Side-chain changes in a minibinder against a bacterial thioredoxin

The target, a thiol reductase thioredoxin from Gammaproteobacteria: MTPITQQQQLDAVLAARPAVLVLYGGGACGVCQAIKPRLEAMLAAEFAEMDALYVDCQGEASPLCAQQRVFSLPVVQLWFQGQLFETFVRVFSLGEVRRSLQRPYAMLFPPG

The starting minibinder, 63 residues long: MDVARFLREFFSRALRRRGRVRSARVREVLRRARTPREVQKEIFSMSDEELERLYRDFRREIR

Here is the predicted structure of the unmutated complex.
Amino acid sequence: MTPITQQQQLDAVLAARPAVLVLYGGGACGVCQAIKPRLEAMLAAEFAEMDALYVDCQGEASPLCAQQRVFSLPVVQLWFQGQLFETFVRVFSLGEVRRSLQRPYAMLFPPG
Amino acid sequence: MDVARFLREFFSRALRRRGRVRSARVREVLRRARTPREVQKEIFSMSDEELERLYRDFRREIR
């Protein structure tokens, strides 16, 4: 995942890329640290065209989390075509994220 | 069909011209979806057949 710290960086990626996952986490968040590598592996294996961004809400990127109104962790946002499609807050599974991604991803990145 | 291009054109054209749209299929989507996010959710939930029919109606009317 590509770490970002500023809203301008998020806006630039959303404007340039058709499918973006944003993970909001922190070093003191055990659930965040556990899910991050699993999200990375799932994206690399099943959704390779998606861009993945990481926002450390317990570090330098804390203002970005405030700007996005992220007040609890973890949060996963799914963005398609610059529009927020789905938000997962605190309690969710990798499977729920996978299921939410499947149809939009297949429609935006058809084989062949 | 290029779904990404269709979504962008639907956002910019159909939402702007919603009172002028005559296709019942396009009008029904616009009745249920008022924002780009809502339109996106509607389109991503469609079967391939439903999407193809919507696309044909859209192309025919909103050229």

The site on the target had two parts: strands carrying Phe80, Gln83, Leu84, Phe85 and Glu86, and a helical stretch carrying Arg103, Pro104, Met107 and Leu108. The loop residues Pro18 and Gln81 lay nearby. The starting binder met the strands mainly through helix 3, with further contacts to the site from helix 1, helix 4 and the loop preceding it. Every statement about binding here rests on a prediction, as the structures and outcomes alike were computed rather than measured.

1. Taken as a set, A4Q, V21A and I62Y appeared to favor binding in the prediction. In binder helix 1, Ala4 had only grazed target Gln81 and Leu108. Gln4 packed against both and against Pro18, and made hydrogen bonds to the Leu108 backbone and, through its own backbone, to Gln81. Binder positions 21 and 62 had no lasting target contact before or after, so Gln4 was the likeliest contributor, though it was not tested alone. This mutant became the current lead.

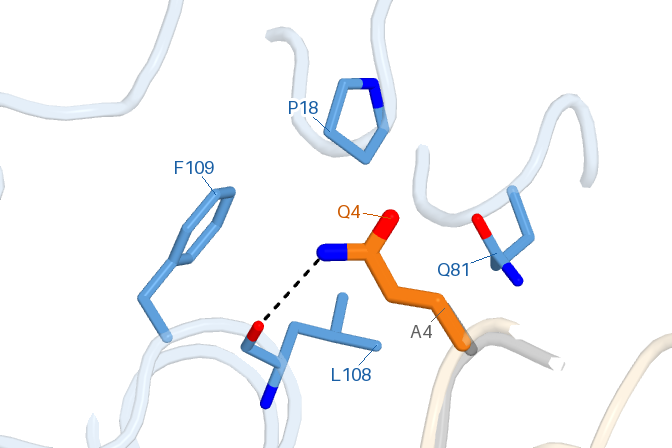
A4Q, with the old side chain in gray, the new one in orange, and target Pro18, Gln81, Leu108 and Phe109 in blue. Each close-up shows one of several predicted models, with close polar atoms joined by dashes; the discussion ignores those that don't recur across predictions.

2. By the model's reckoning, the A14P mutant was a weaker binder than the current lead. Neither residue made steady contact with the target. Proline lacks the amide hydrogen that a helix needs, so it may have distorted binder helix 1.

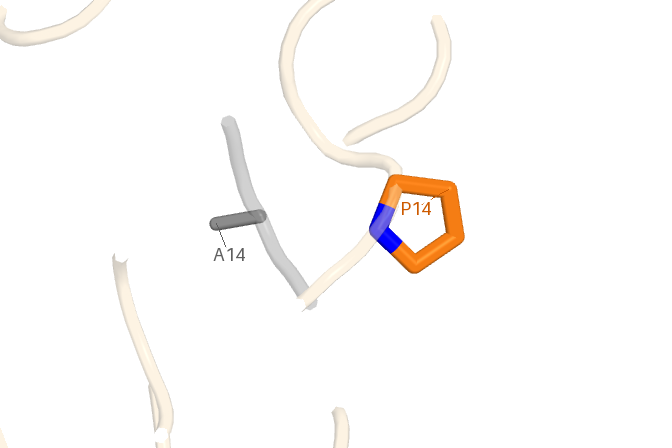
A14P, with the old binder laid onto the new pose and no target residue near enough to draw.

3. Predicted affinity after R8Y, F44I and L51D fell sharply, and the binder could no longer be placed reliably. Its Phe44, in helix 3, had nestled among target Phe80, Phe85, Pro104, Met107 and Leu108. Binder Leu51 had rested on Met107, while Arg8 only brushed target Gln81. Removing the ring and putting a charge beside this hydrophobic patch were both plausible causes.

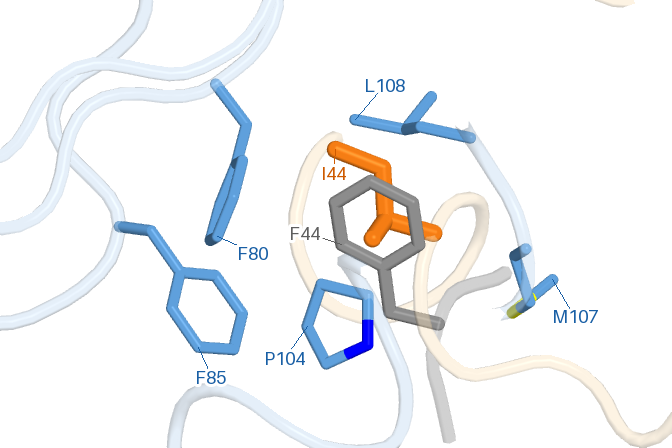
F44I laid onto the earlier pose, among target Phe80, Phe85, Pro104, Met107 and Leu108.

4. Taken on its own, K41W appeared to disfavor binding in the model. Lys41, in binder helix 3, had packed against target Phe85 and hydrogen-bonded to its backbone. Tryptophan kept only the packing, which suggested that a rigid ring was a poor replacement for a flexible donor beside this strand.

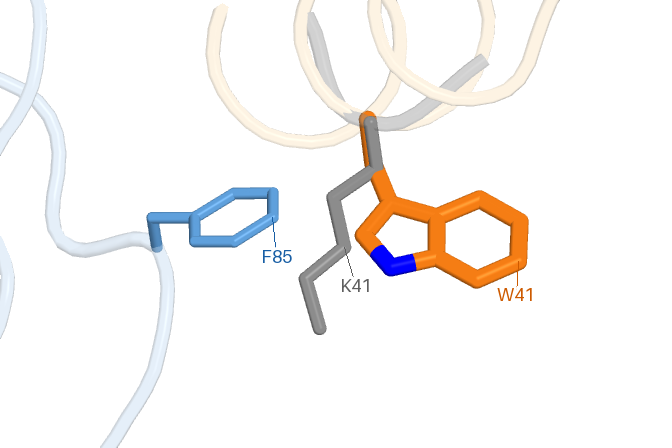
K41W beside target Phe85.

5. The model rated the mutant carrying R37M, F44Y and D48L a weaker binder than the current lead. Binder Met37 lay against target Leu84, Phe85 and Glu86 but lacked the arginine's hydrogen bond to the Leu84 backbone. Binder Leu48 gave up the salt bridge to target Arg103. Tyr44 kept the phenylalanine's packing partners, and its backbone gained a hydrogen bond to Arg103. The lost polar links may have outweighed that gain, although the tyrosine hydroxyl could also have been costly.

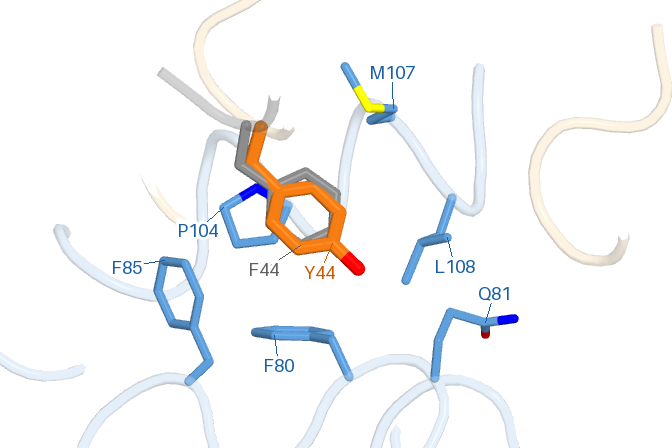
F44Y among target Phe80, Gln81, Phe85, Pro104, Met107 and Leu108.

6. Computed affinity for the target improved after S45A. Neither side chain at this position in binder helix 3 touched the target consistently, so contacts did not explain the gain. Alanine favors helices more than serine does and may have steadied the turn bearing Phe44. The change was carried into the current lead.

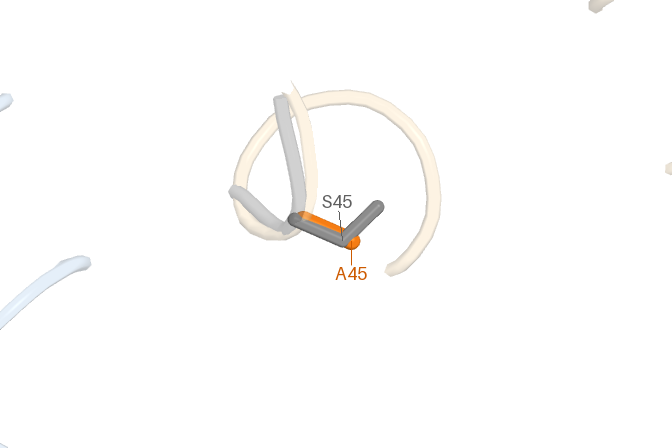
S45A, with no target residue close enough to show.

7. By itself, V26L appeared binding-neutral in the prediction. Both valine and leucine sat in binder helix 2 without engaging the target, and the fold presumably tolerated the extra carbon. The current lead kept Val26.

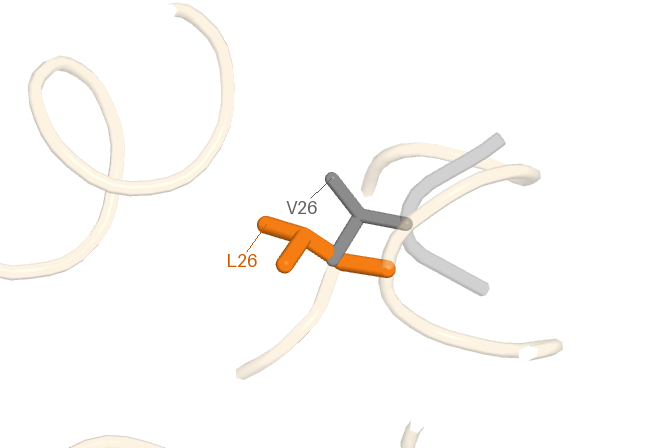
V26L, with no target residue within drawing range.

8. As modelled, the D48W mutant was a far weaker binder than the current lead. Asp48, in binder helix 4, had formed a salt bridge with target Arg103, whereas tryptophan leaned on target Met107. Elsewhere, the binder's Phe44 backbone gained a hydrogen bond to Arg103, and its Gln40 lost one to the target's Phe80 backbone. The new contacts apparently could not repay the loss of the charge pair and that bond.

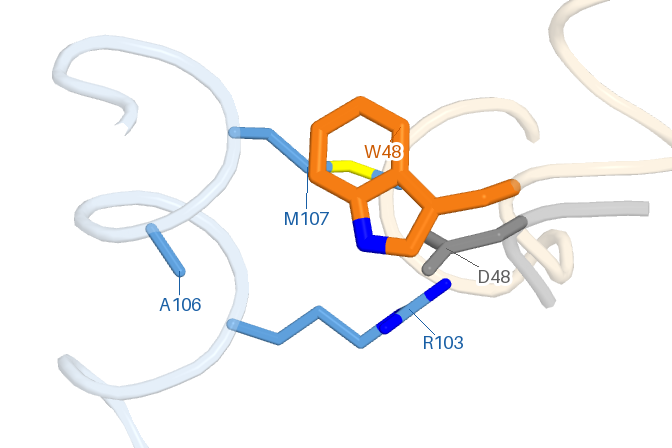
D48W near target Arg103, Ala106 and Met107.

9. Expected affinity after L7F, I43A and D48S was greatly reduced, and no dependable pose emerged. Binder Leu7 had only skimmed target Gln81 and Leu108, as binder Ile43 had skimmed Met107. Serine removed the charge that paired with target Arg103, and the other changes may have disturbed the binder's own packing, but their shares could not be separated.

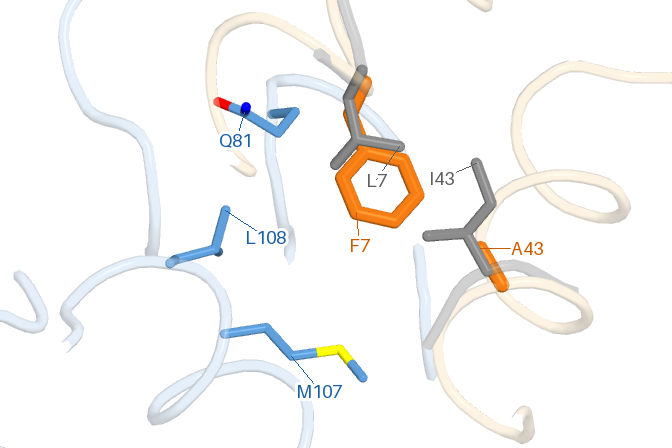
L7F and I43A with target Gln81, Met107 and Leu108.

10. Taken alone, Q4I appeared to disfavor binding strongly in the model. Isoleucine still packed against target Pro18 and Gln81, and its backbone still bonded to Gln81. It lost both the packing and the hydrogen bond with target Leu108, suggesting that glutamine's reach and amide tip were what suited this position.

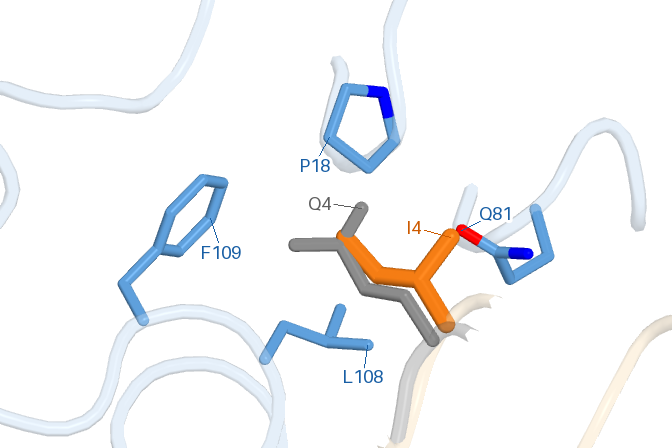
Q4I with target Pro18, Gln81, Leu108 and Phe109.

11. By the model's estimate, the mutant with K41M, I43F and M46E bound far more weakly than the current lead, and its placement was uncertain. Binder Lys41 had lain against target Phe85, and Ile43 had hardly reached target Met107. The binder's loop residue Met46 had bonded to target Arg103 through its backbone, which glutamate could in principle also do. These contacts singled out no one cause.

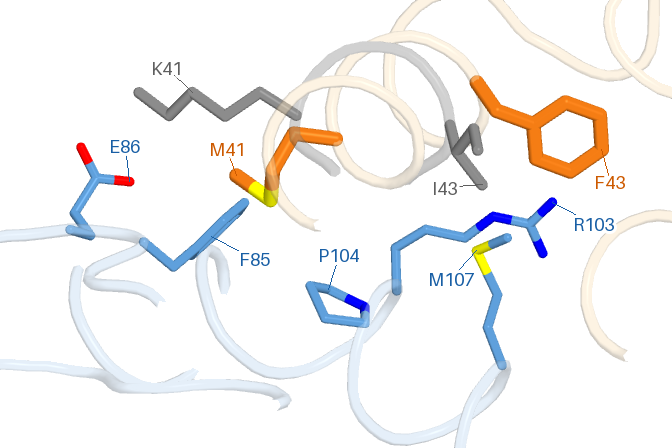
K41M and I43F laid onto the earlier pose, with target Phe85, Glu86, Arg103, Pro104 and Met107.

12. Predicted affinity after F44W dropped steeply, leaving no trustworthy pose. Binder Phe44 had spanned both parts of the site, from Phe80 and Phe85 on the strands to Pro104, Met107 and Leu108 on the helix. Tryptophan is aromatic too, but its double ring was probably too large for that space.

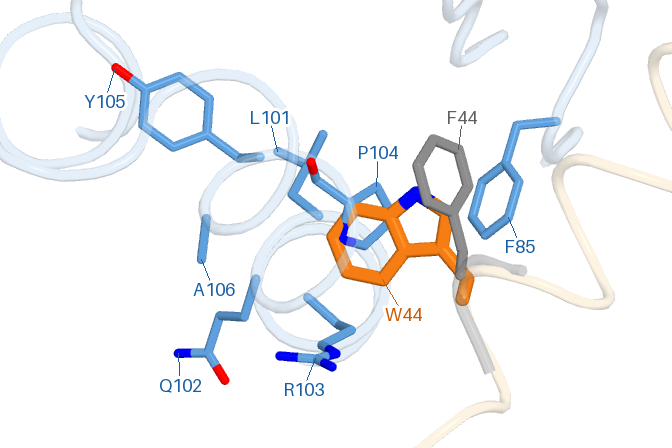
F44W laid onto the earlier pose, with target residues including Phe85, Arg103 and Pro104.

13. On its own, I43E was predicted to disfavor binding heavily, and the model found no convincing arrangement of the complex. Losing the faint contact between binder Ile43 and target Met107 could hardly explain this. More likely, a charge was unwelcome in the hydrophobic packing that positioned helix 3.

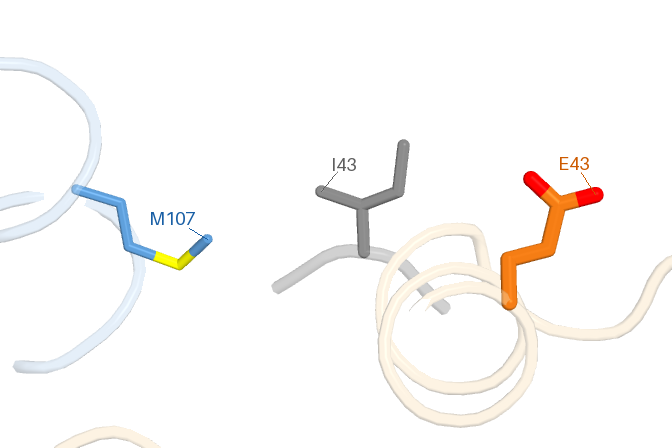
I43E laid onto the earlier pose, beside target Met107.

14. The model judged the mutant with L7Y, R8H and L51A a much weaker binder than the current lead and could not dock it with confidence. Binder Leu7 and Arg8 had made only glancing contacts around target Gln81, while Leu51 had packed against target Met107. Alanine may have left Met107 less covered, or tyrosine may have crowded helix 1, but no change was isolated.

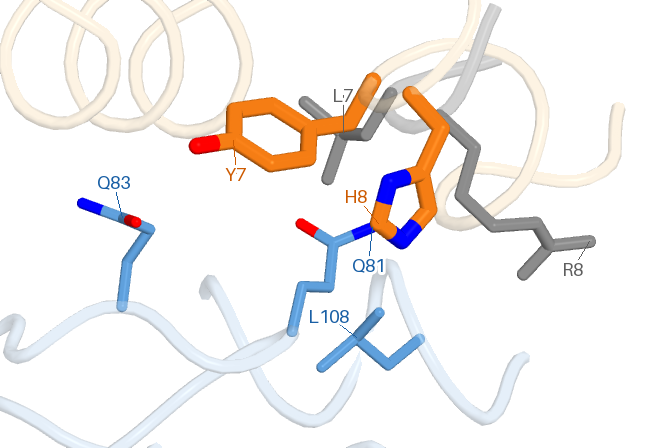
L7Y and R8H with target Gln81, Gln83 and Leu108.

15. Modelled affinity after F44V was greatly reduced, with no reliable pose. Valine is hydrophobic but short and branched, and probably could not reach across from target Phe80 and Phe85 to Met107 and Leu108. Together with the tryptophan result, this suggested that binder position 44 depended on size and shape as well as hydrophobicity.

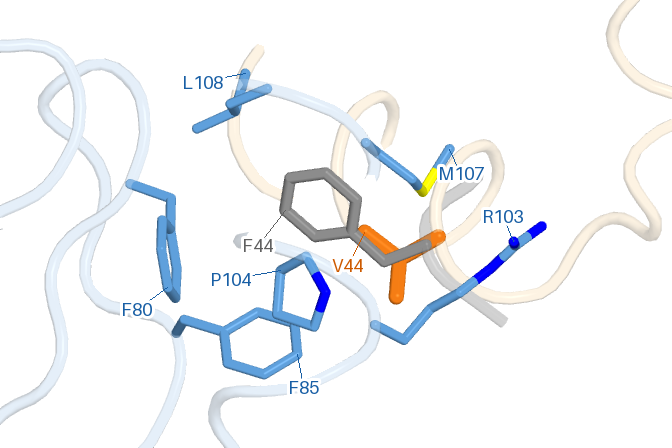
F44V among target Phe80, Phe85, Arg103, Pro104, Met107 and Leu108.

16. Taken together, R37Q, I43Y and L51F appeared to disfavor binding strongly, and the predicted pose was unreliable. Binder Arg37 had hydrogen-bonded to the backbone of target Leu84, which the shorter glutamine might not reach. The new rings at binder positions 43 and 51 might also have crowded the space around target Met107.

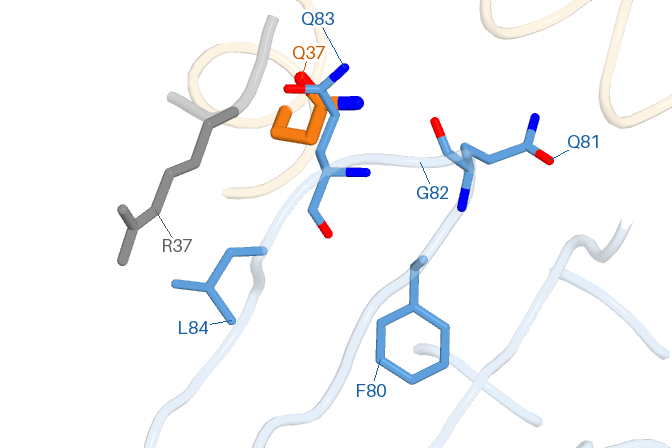
R37Q laid onto the earlier pose, with target Phe80 through Leu84.

17. By the model's reckoning, the P36Y mutant was a far weaker binder than the current lead. Proline and tyrosine both packed against target Gln83, so the contacts left the loss unexplained. The compact, rigid proline may have helped set the beginning of binder helix 3.

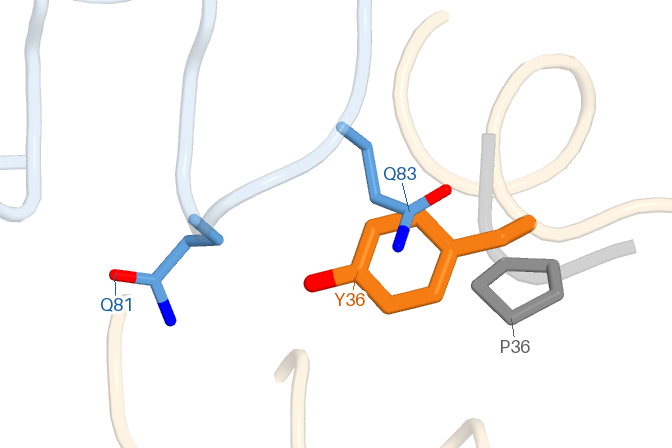
P36Y beside target Gln81 and Gln83.

18. Predicted affinity for the target improved after Q40L. Gln40, in binder helix 3, had packed against target Phe80 and bonded to its backbone. Leucine gave up the bond but touched target Gln83 and Phe85 as well as Phe80, while packing against target Gln81 passed from binder Gln4 to Leu7. Broader nonpolar contact with the two phenylalanines probably outweighed the lost bond, and the change was kept.

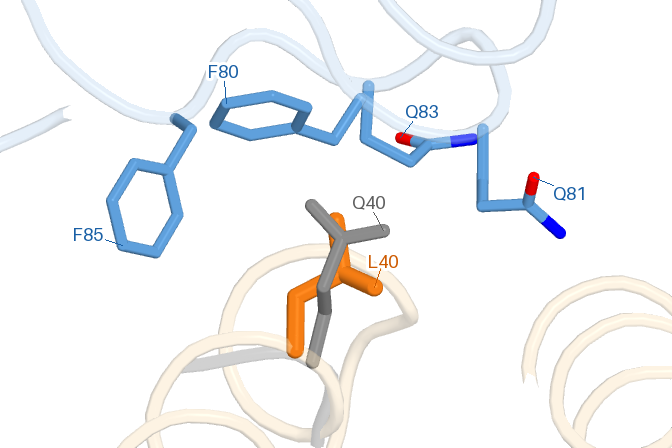
Q40L with target Phe80, Gln81, Gln83 and Phe85.

This last mutant was the best design overall. It carried A4Q, V21A, Q40L, S45A and I62Y, had a confidently modelled interface, and was predicted to bind far better than the starting design.

Its sequence: MDVQRFLREFFSRALRRRGRARSARVREVLRRARTPREVLKEIFAMSDEELERLYRDFRREYR

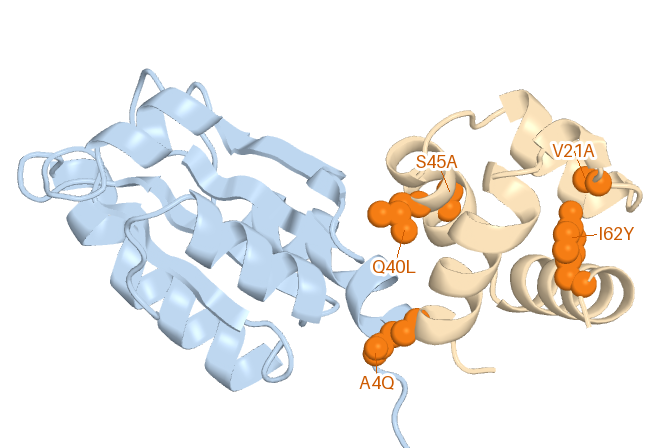
The final complex, with the target in pale blue, the binder in pale orange, and side chains that differ from the start as orange spheres.

The predictions favored a binder with a closely fitted hydrophobic center: Phe44 between the target's strands and helix, Leu40 against target Phe80 and Phe85, and Val3 and Leu51 on target Met107. Around that center they favored long polar side chains reaching the target's backbone, with binder Gln4 bonding to Leu108, Arg37 to Leu84 and Lys41 to Phe85, along with an acidic Asp48 opposite target Arg103. The case for Arg37 and Leu51 rested on contacts and combined changes, and Val3 was never varied. Binder Pro36, Ile43 and Ala45 were also preferred, perhaps because they supported helix 3.

The predictions disfavored a much smaller or larger side chain at position 44, bulky aromatics at 36, 41 or 48, isoleucine at 4, a negative charge at 43 and proline within helix 1. Trading a polar contact for hydrophobic packing was computed to help only at position 40, beside the target's two phenylalanines.